Side-chain requirements at a nanobody interface with archaeal CutA

This site on the archaeal divalent-cation tolerance protein CutA presents a mixed chemical problem. A binder must match charged helical residues, aromatic side chains on a strand, and a loop whose exposed peptide groups need hydrogen-bond partners once water is displaced.

Target sequence: MFSIIYITAGDMEEARNIGRKLIEERLAACVNIFPITSIFRWKDNIDESNEFGILVKTKTDRIKEIEKRVKQLHSYEVPCVISFKLGEGSADYLKWIEESVE

Starting nanobody sequence: QVQLVESGGGMVQPGGSLRLSCAASGFTFDEHNMSWVRRAPGKGPEWVSTIKPGGDITSYAESVEGRFTISRDNAKNTLYLQMNSLKPEDTALYYCAKGPKGPGPPGYEYWGQGTQVTVSS

In silico complex, binder last:
Amino acid sequence: MFSIIYITAGDMEEARNIGRKLIEERLAACVNIFPITSIFRWKDNIDESNEFGILVKTKTDRIKEIEKRVKQLHSYEVPCVISFKLGEGSADYLKWIEESVE
Amino acid sequence: QVQLVESGGGMVQPGGSLRLSCAASGFTFDEHNMSWVRRAPGKGPEWVSTIKPGGDITSYAESVEGRFTISRDNAKNTLYLQMNSLKPEDTALYYCAKGPKGPGPPGYEYWGQGTQVTVSS
Repeated sequence: MFSIIYITAGDMEEARNIGRKLIEERLAACVNIFPITSIFRWKDNIDESNEFGILVKTKTDRIKEIEKRVKQLHSYEVPCVISFKLGEGSADYLKWIEESVE
Repeated sequence: QVQLVESGGGMVQPGGSLRLSCAASGFTFDEHNMSWVRRAPGKGPEWVSTIKPGGDITSYAESVEGRFTISRDNAKNTLYLQMNSLKPEDTALYYCAKGPKGPGPPGYEYWGQGTQVTVSS
């Protein structure tokens, strides 16, 4: 079974560090990093910040270890680390994910 | 209430070293992530390094990994950044930052005044 993990970070260099560590440690096959605008409530105001989204392509049974690792790496004390399961996908790509993750 | 005071910056030649310090007060220092962030001339803030409350887990931007070492002394409420093999690209105002808990303005809950590091021949 395969999953996508969505992580957000406030800085591109931090997002790159998190992504690189997950790949180097073979917890994930691939990460995609993209700029986002986050809108949220903060102390009774609605605030906005420019952040970075990180999509992590991995096996479902790695989610808990990735969450732990991201919490260790992240400057946020309570980072966004959420996941959803993949449905169908191209067989060759899913096989590549399987072979890339330990 | 929360105060962060950076020191230890200065002018140094390429290849040199500096050690930055950050004195923290007004919060329970040993319960929070601490980070170094830098702002080069004409640029926005750039994350440099983060250290977990226990001091045993650290992370670094790719551009500084292997050259910079973050550390903390929880008994003295002090954060450190040892900077070795300095390059002109490291020239920036370096800030000590507490937290943040999550996304919030400006993304780090509290900043110090910064300490200037200038690397030039």

Numbering is sequential along each chain and follows no antibody scheme. All structures and effects on binding are computed, not measured.

Initially, the nanobody's complementarity-determining regions (CDRs) cover target residues Gln72 to Val78, and CDR3 also reaches target Phe40 and Trp42. The framework lies against the target helix bearing Glu13, Arg16 and Arg20. Each mutant is made from and compared with the baseline, the best design so far.

The double substitution N33H and S35A in CDR1 is predicted to impair binding severely. Binder Asn33 hydrogen-bonds to the backbone of target His74 and Ser75, whereas binder Ser35 only grazes Ser75. The mutant cannot be placed reliably, so loss of those bonds is only a possible cause.

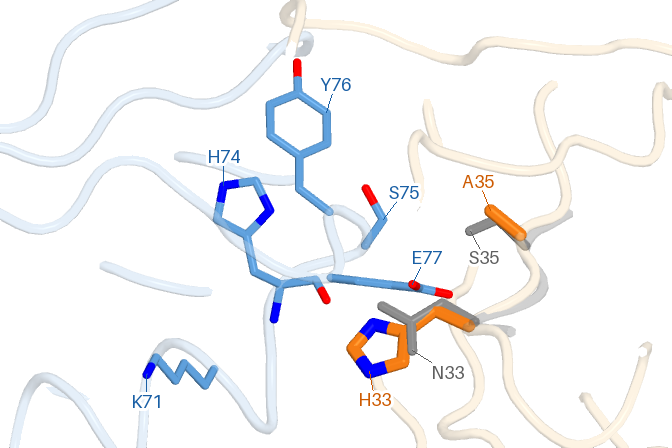
N33H and S35A near target His74, Ser75 and Glu77, with old side chains gray, new ones orange and target residues blue. In every panel, a dashed line is a polar contact in that particular model; a bond that most other predictions lack is treated as absent in the text.

With N33Y and I57E, predicted affinity decreases sharply. The pair removes the same asparagine amide, along with the CDR2 isoleucine that rests against target Gln72. Again no dependable complex emerges, and the two effects cannot be separated.

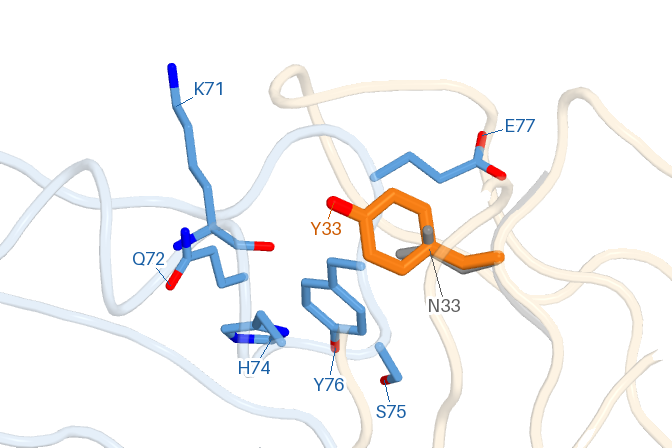
N33Y, superimposed on the baseline pose, near target His74, Ser75 and Glu77.

P103A in CDR3 is disfavored by the calculation. The proline lies against target Tyr76, while alanine contacts target Val78 and forms a backbone hydrogen bond with it. Binder Pro106 also gains contacts with target Ser49 and Tyr76. Proline restricts backbone rotation, and losing that restraint may outweigh these gains.

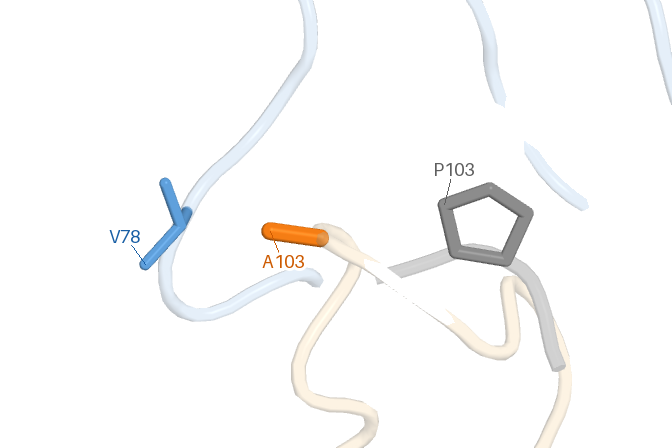
P103A beside target Val78, with the baseline superimposed on the new pose.

Computed binding goes down with S35N and G104D. Before and after, binder position 35 has only marginal contact with target Ser75, as does position 104 with target Phe40. The contacts do not explain the decrease.

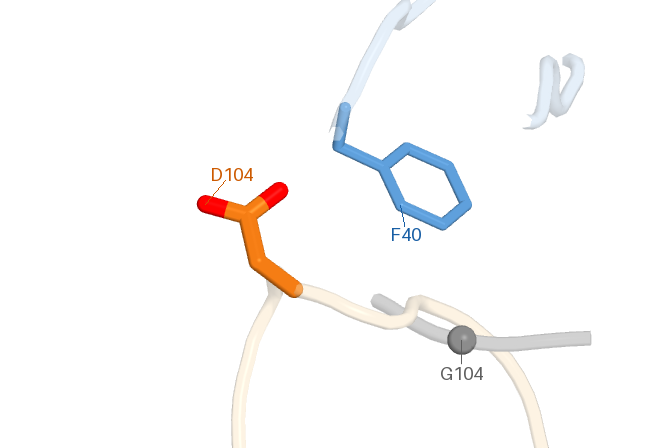
G104D beside target Phe40, with the baseline superimposed on the new pose.

T50V with Y108N leaves predicted affinity essentially unchanged, and neither is retained. Valine, similar in shape to threonine, keeps the contact with target Ser75, and the new Asn108 meets target Trp42. Binder Ser59 switches its hydrogen bond from the backbone of target Leu73 to target Asn17.

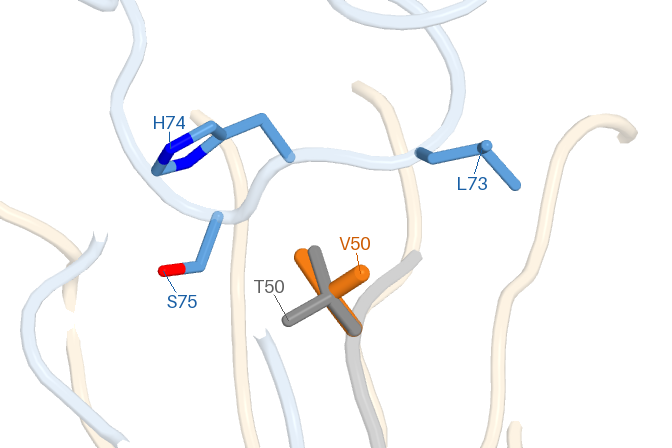
T50V beside target Leu73, His74 and Ser75.

The calculation is likewise indifferent to G99Y with P103Y, so the baseline stands. Binder Tyr99 settles against target Ser75 and Tyr76, while Tyr103 gives up the proline's Tyr76 contact and only brushes target Trp42 and Val78. A gain at one position may offset a loss at the other.

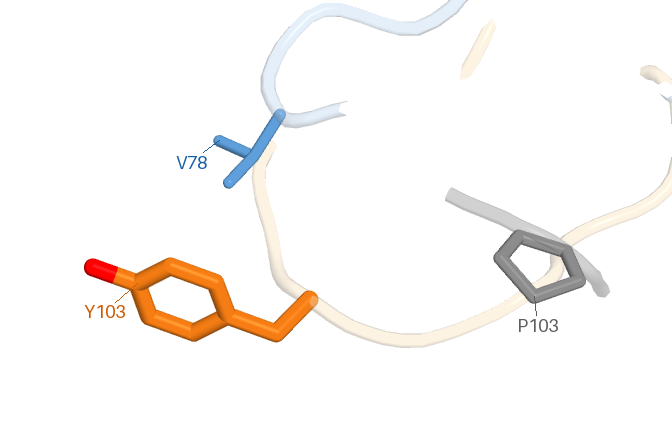
P103Y near target Val78, with the baseline superimposed on the new pose.

When K101W and G102Y are combined, the modelled interaction gets weaker. Both new rings contact target Trp42, but binder position 101 loses its backbone hydrogen bond to target Glu77, keeping the one to Val78. The added bulk, or the loss of a flexible glycine, may strain the loop.

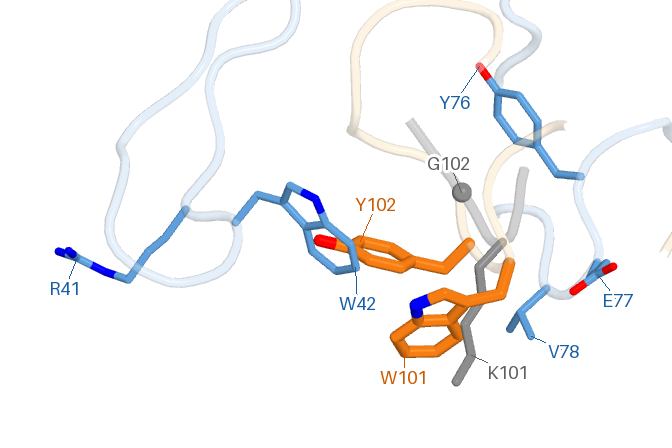
K101W and G102Y near target Trp42, Glu77 and Val78.

G104Q with P106K is predicted to improve binding, and this mutant becomes the baseline. The original glycine and proline hardly engage CutA, whereas both replacements lie against target Phe40 and Trp42, and Lys106 forms a salt bridge with target Asp47. Binder Pro105 leaves Trp42 for target Ser38 and gains a hydrogen bond from its backbone to target Ser49. Long side chains with polar tips plausibly suit this patch, since their methylene groups can cover aromatic rings while their ends reach water or an opposite charge.

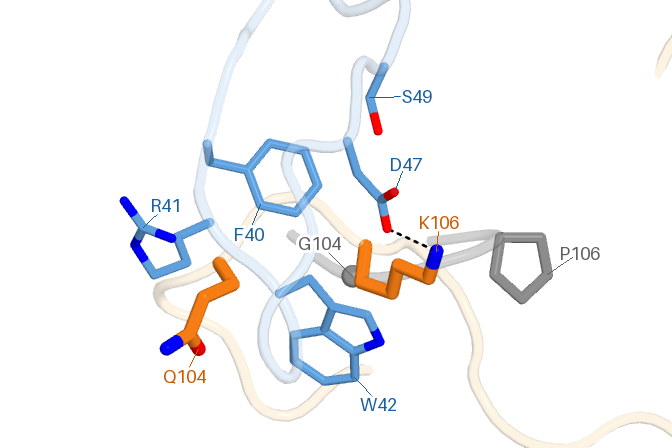
G104Q and P106K near target Phe40, Trp42 and Asp47, with the earlier binder superimposed on the new pose.

P103I is strongly disfavored by the calculation. In this baseline the proline contacts target Val78, as does isoleucine, but binder Lys101 loses its backbone hydrogen bonds to target Glu77 and Val78. This suggests that the proline helps shape the loop in a way that hydrophobic contact alone does not replace.

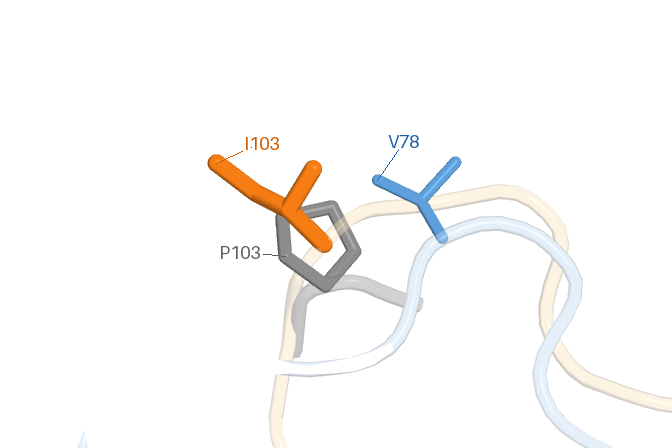
P103I beside target Val78.

Predicted affinity decreases steeply with K52G and G107T. Binder Lys52 hydrogen-bonds to the backbone of target Lys71 and His74 and leans on Gln72, all of which glycine forfeits. Binder Asn33 also loses bonds to target Ser75 and Glu77, while Thr107 scarcely reaches the target. Loss of the lysine is a plausible cause, although it is not tested alone.

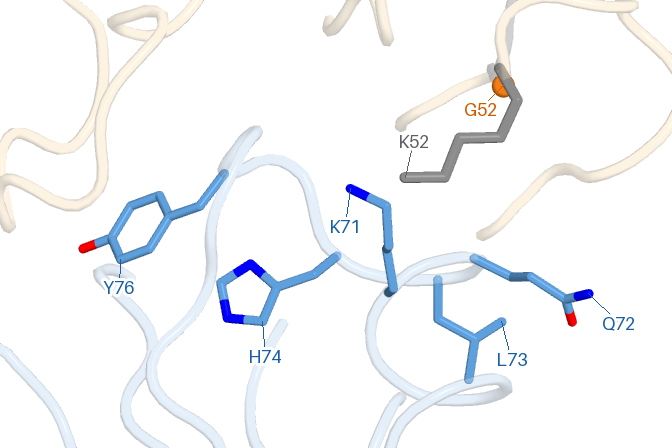
K52G near target Lys71, Gln72 and His74.

For P100S with Q104G, computed binding holds steady, and the baseline is kept. Binder positions 100 and 101 lose their backbone pairing with the target loop, but Gly104 now pairs with target Val78 and Lys101 forms a salt bridge with target Glu77. The glutamine's aromatic contacts thus appear dispensable, at least in this rearranged loop, which retains Lys106.

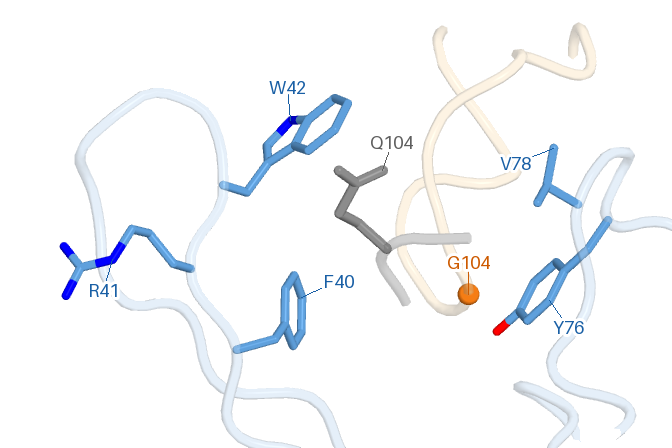
Q104G near target Phe40, Trp42 and Val78.

S59G in CDR2 makes the modelled interaction much weaker. Serine sits against target Leu73 and hydrogen-bonds to its backbone, whereas glycine makes no lasting contact. Framework packing against target Glu13 and Arg20 is also lost, suggesting that this small residue helps seat the neighboring surface.

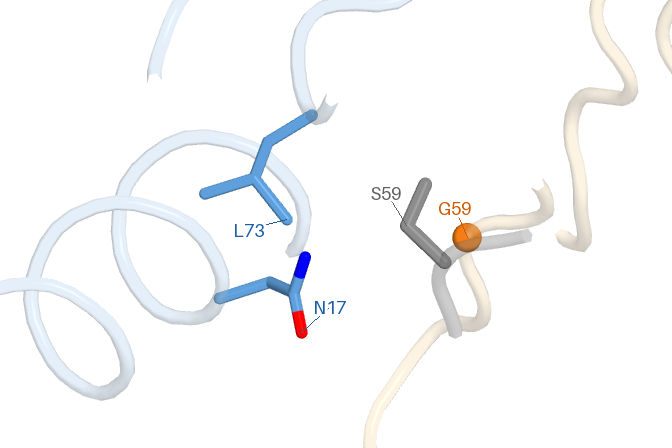
S59G near target Asn17 and Leu73.

K101M has no appreciable effect on predicted affinity and is not carried forward. Methionine keeps the backbone bond to target Val78 and trades the one to Glu77 for packing, while the backbone of binder Gly107 gains a bond to target Tyr76. A positive charge seems unnecessary here.

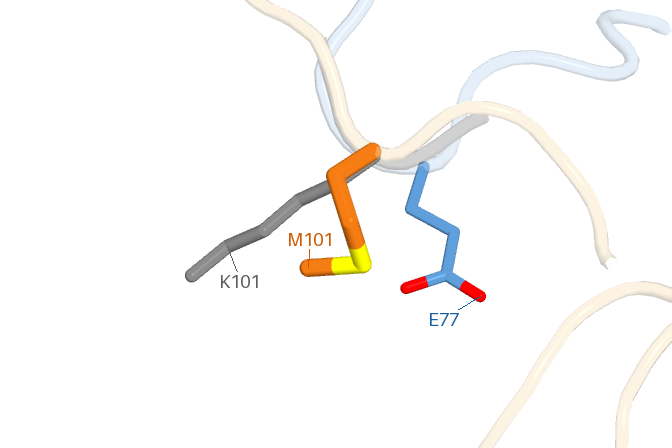
K101M beside target Glu77.

S59M is predicted to impair binding greatly. Methionine preserves contact with target Leu73 but not the hydrogen bond to its backbone. Together with the glycine result, this points to a need for the serine hydroxyl beyond simply filling space.

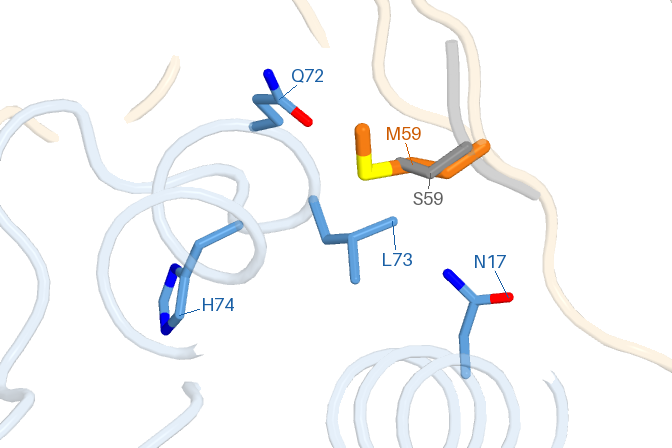
S59M near target Asn17, Leu73 and His74.

N33K with G107F is neither favored nor disfavored by the calculation, leaving the baseline in place. Binder Lys33 hydrogen-bonds to the backbone of target Lys71, His74 and Tyr76, and Phe107 covers target Gly10 and Asp11. Binder Glu109 gains a salt bridge to target Lys43, but binder His32 and Lys52 lose hydrogen bonds. A flexible donor can apparently stand in for asparagine, at least alongside Phe107.

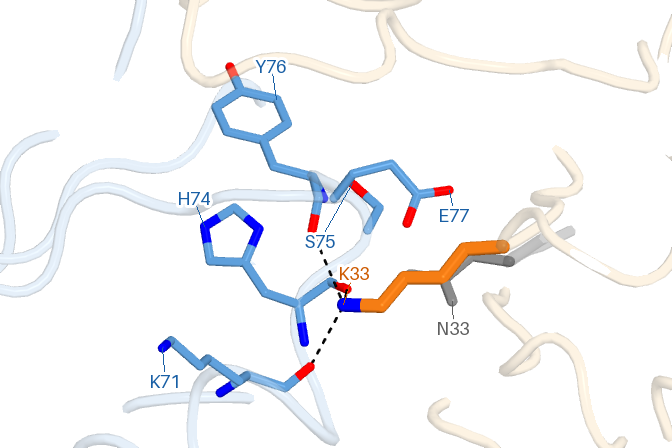
N33K near target Lys71, His74 and Tyr76.

With I57Y, predicted affinity increases, and the substitution joins the baseline. Tyrosine keeps the isoleucine's packing against target Gln72 and adds a hydrogen bond to that residue. No other contact changes, so the gain probably comes from offering the glutamine both a broad surface and a polar partner.

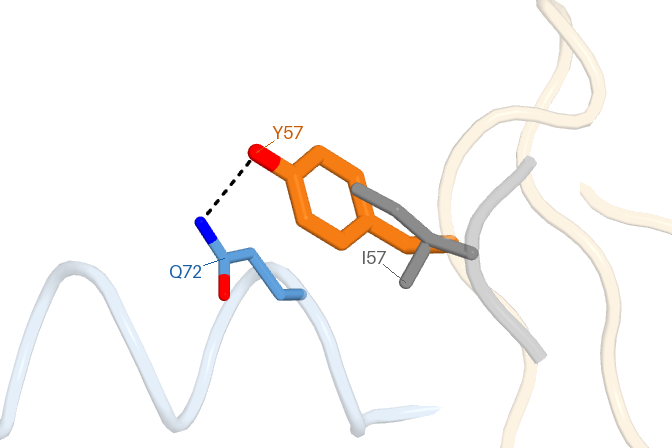
I57Y beside target Gln72.

K106Q with G107Y sends computed binding down. Glutamine still touches target Trp42 but lacks the lysine's contact with Phe40 and salt bridge to Asp47. Binder Gln104 loses target Trp42, and Pro105 its bond to target Ser49. New contacts, including binder Tyr107 against target Gly10, evidently do not compensate. The result fits a role for the lysine's charge without isolating it.

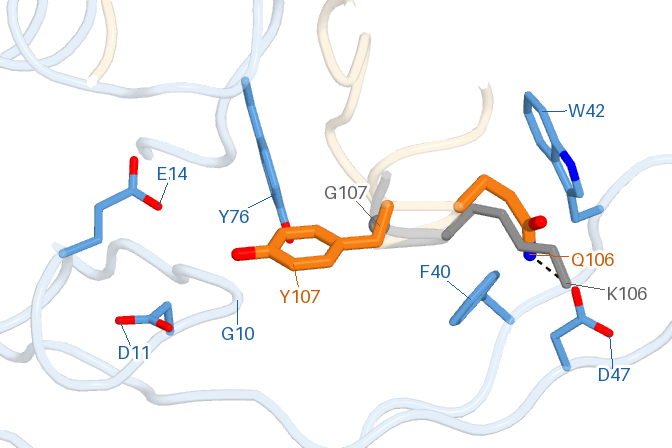
K106Q and G107Y near target Gly10, Phe40, Trp42 and Asp47.

The modelled interaction gets far weaker with S59I. Isoleucine contacts target Leu73 and His74 but cannot supply the serine's hydrogen bond. Binder Asn33 also loses its bond to His74, and binder Trp47 its contacts with target Asp11. The branched side chain may compound the missing hydroxyl by displacing its neighbors.

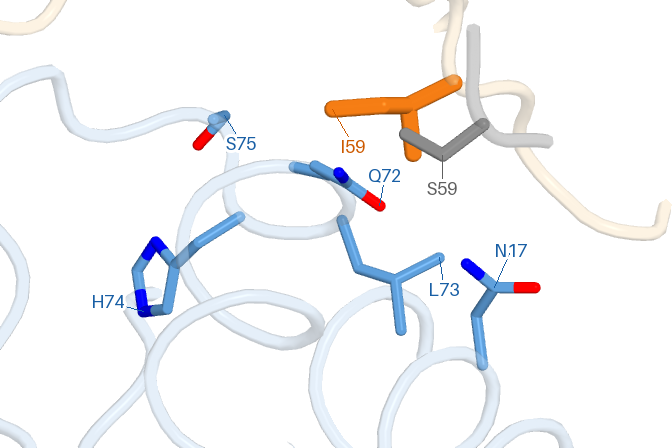
S59I near target Asn17, Leu73 and His74.

The best design overall carries I57Y, G104Q and P106K. Its predicted binding is far better than that of the starting nanobody, and its interface is modelled with confidence.

Final nanobody sequence: QVQLVESGGGMVQPGGSLRLSCAASGFTFDEHNMSWVRRAPGKGPEWVSTIKPGGDYTSYAESVEGRFTISRDNAKNTLYLQMNSLKPEDTALYYCAKGPKGPQPKGYEYWGQGTQVTVSS

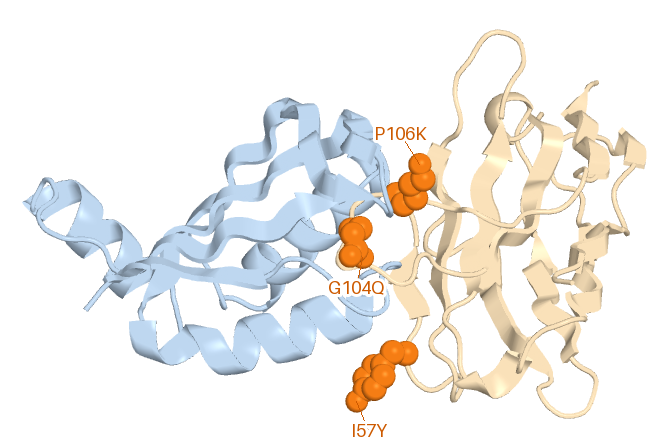
The final complex, with CutA pale blue, the nanobody pale orange and the side chains that differ from the start as orange spheres.

Along target residues Lys71 to Val78, the predictions favor hydrogen-bonding side chains. Binder Ser59 is the clearest case, and Tyr57 is preferred to isoleucine beside target Gln72. Paired substitutions suggest keeping binder Lys52 and a donor such as asparagine or lysine at position 33. In CDR3, the predictions favor Pro103, backbone pairing with target Glu77 and Val78, and long polar side chains over target Phe40 and Trp42, with binder Lys106 reaching target Asp47. Binder positions 50, 100, 101, 104 and 108 tolerate some change. Framework Trp47 packs against the target helix, and Glu62 and Glu65 pair with its basic residues, although none of these three is varied. The calculation argues against glycine or hydrophobic residues at binder position 59 and alanine or isoleucine at 103, and, on the evidence of pairs only, against rings at 33 or at 101 and 102 together.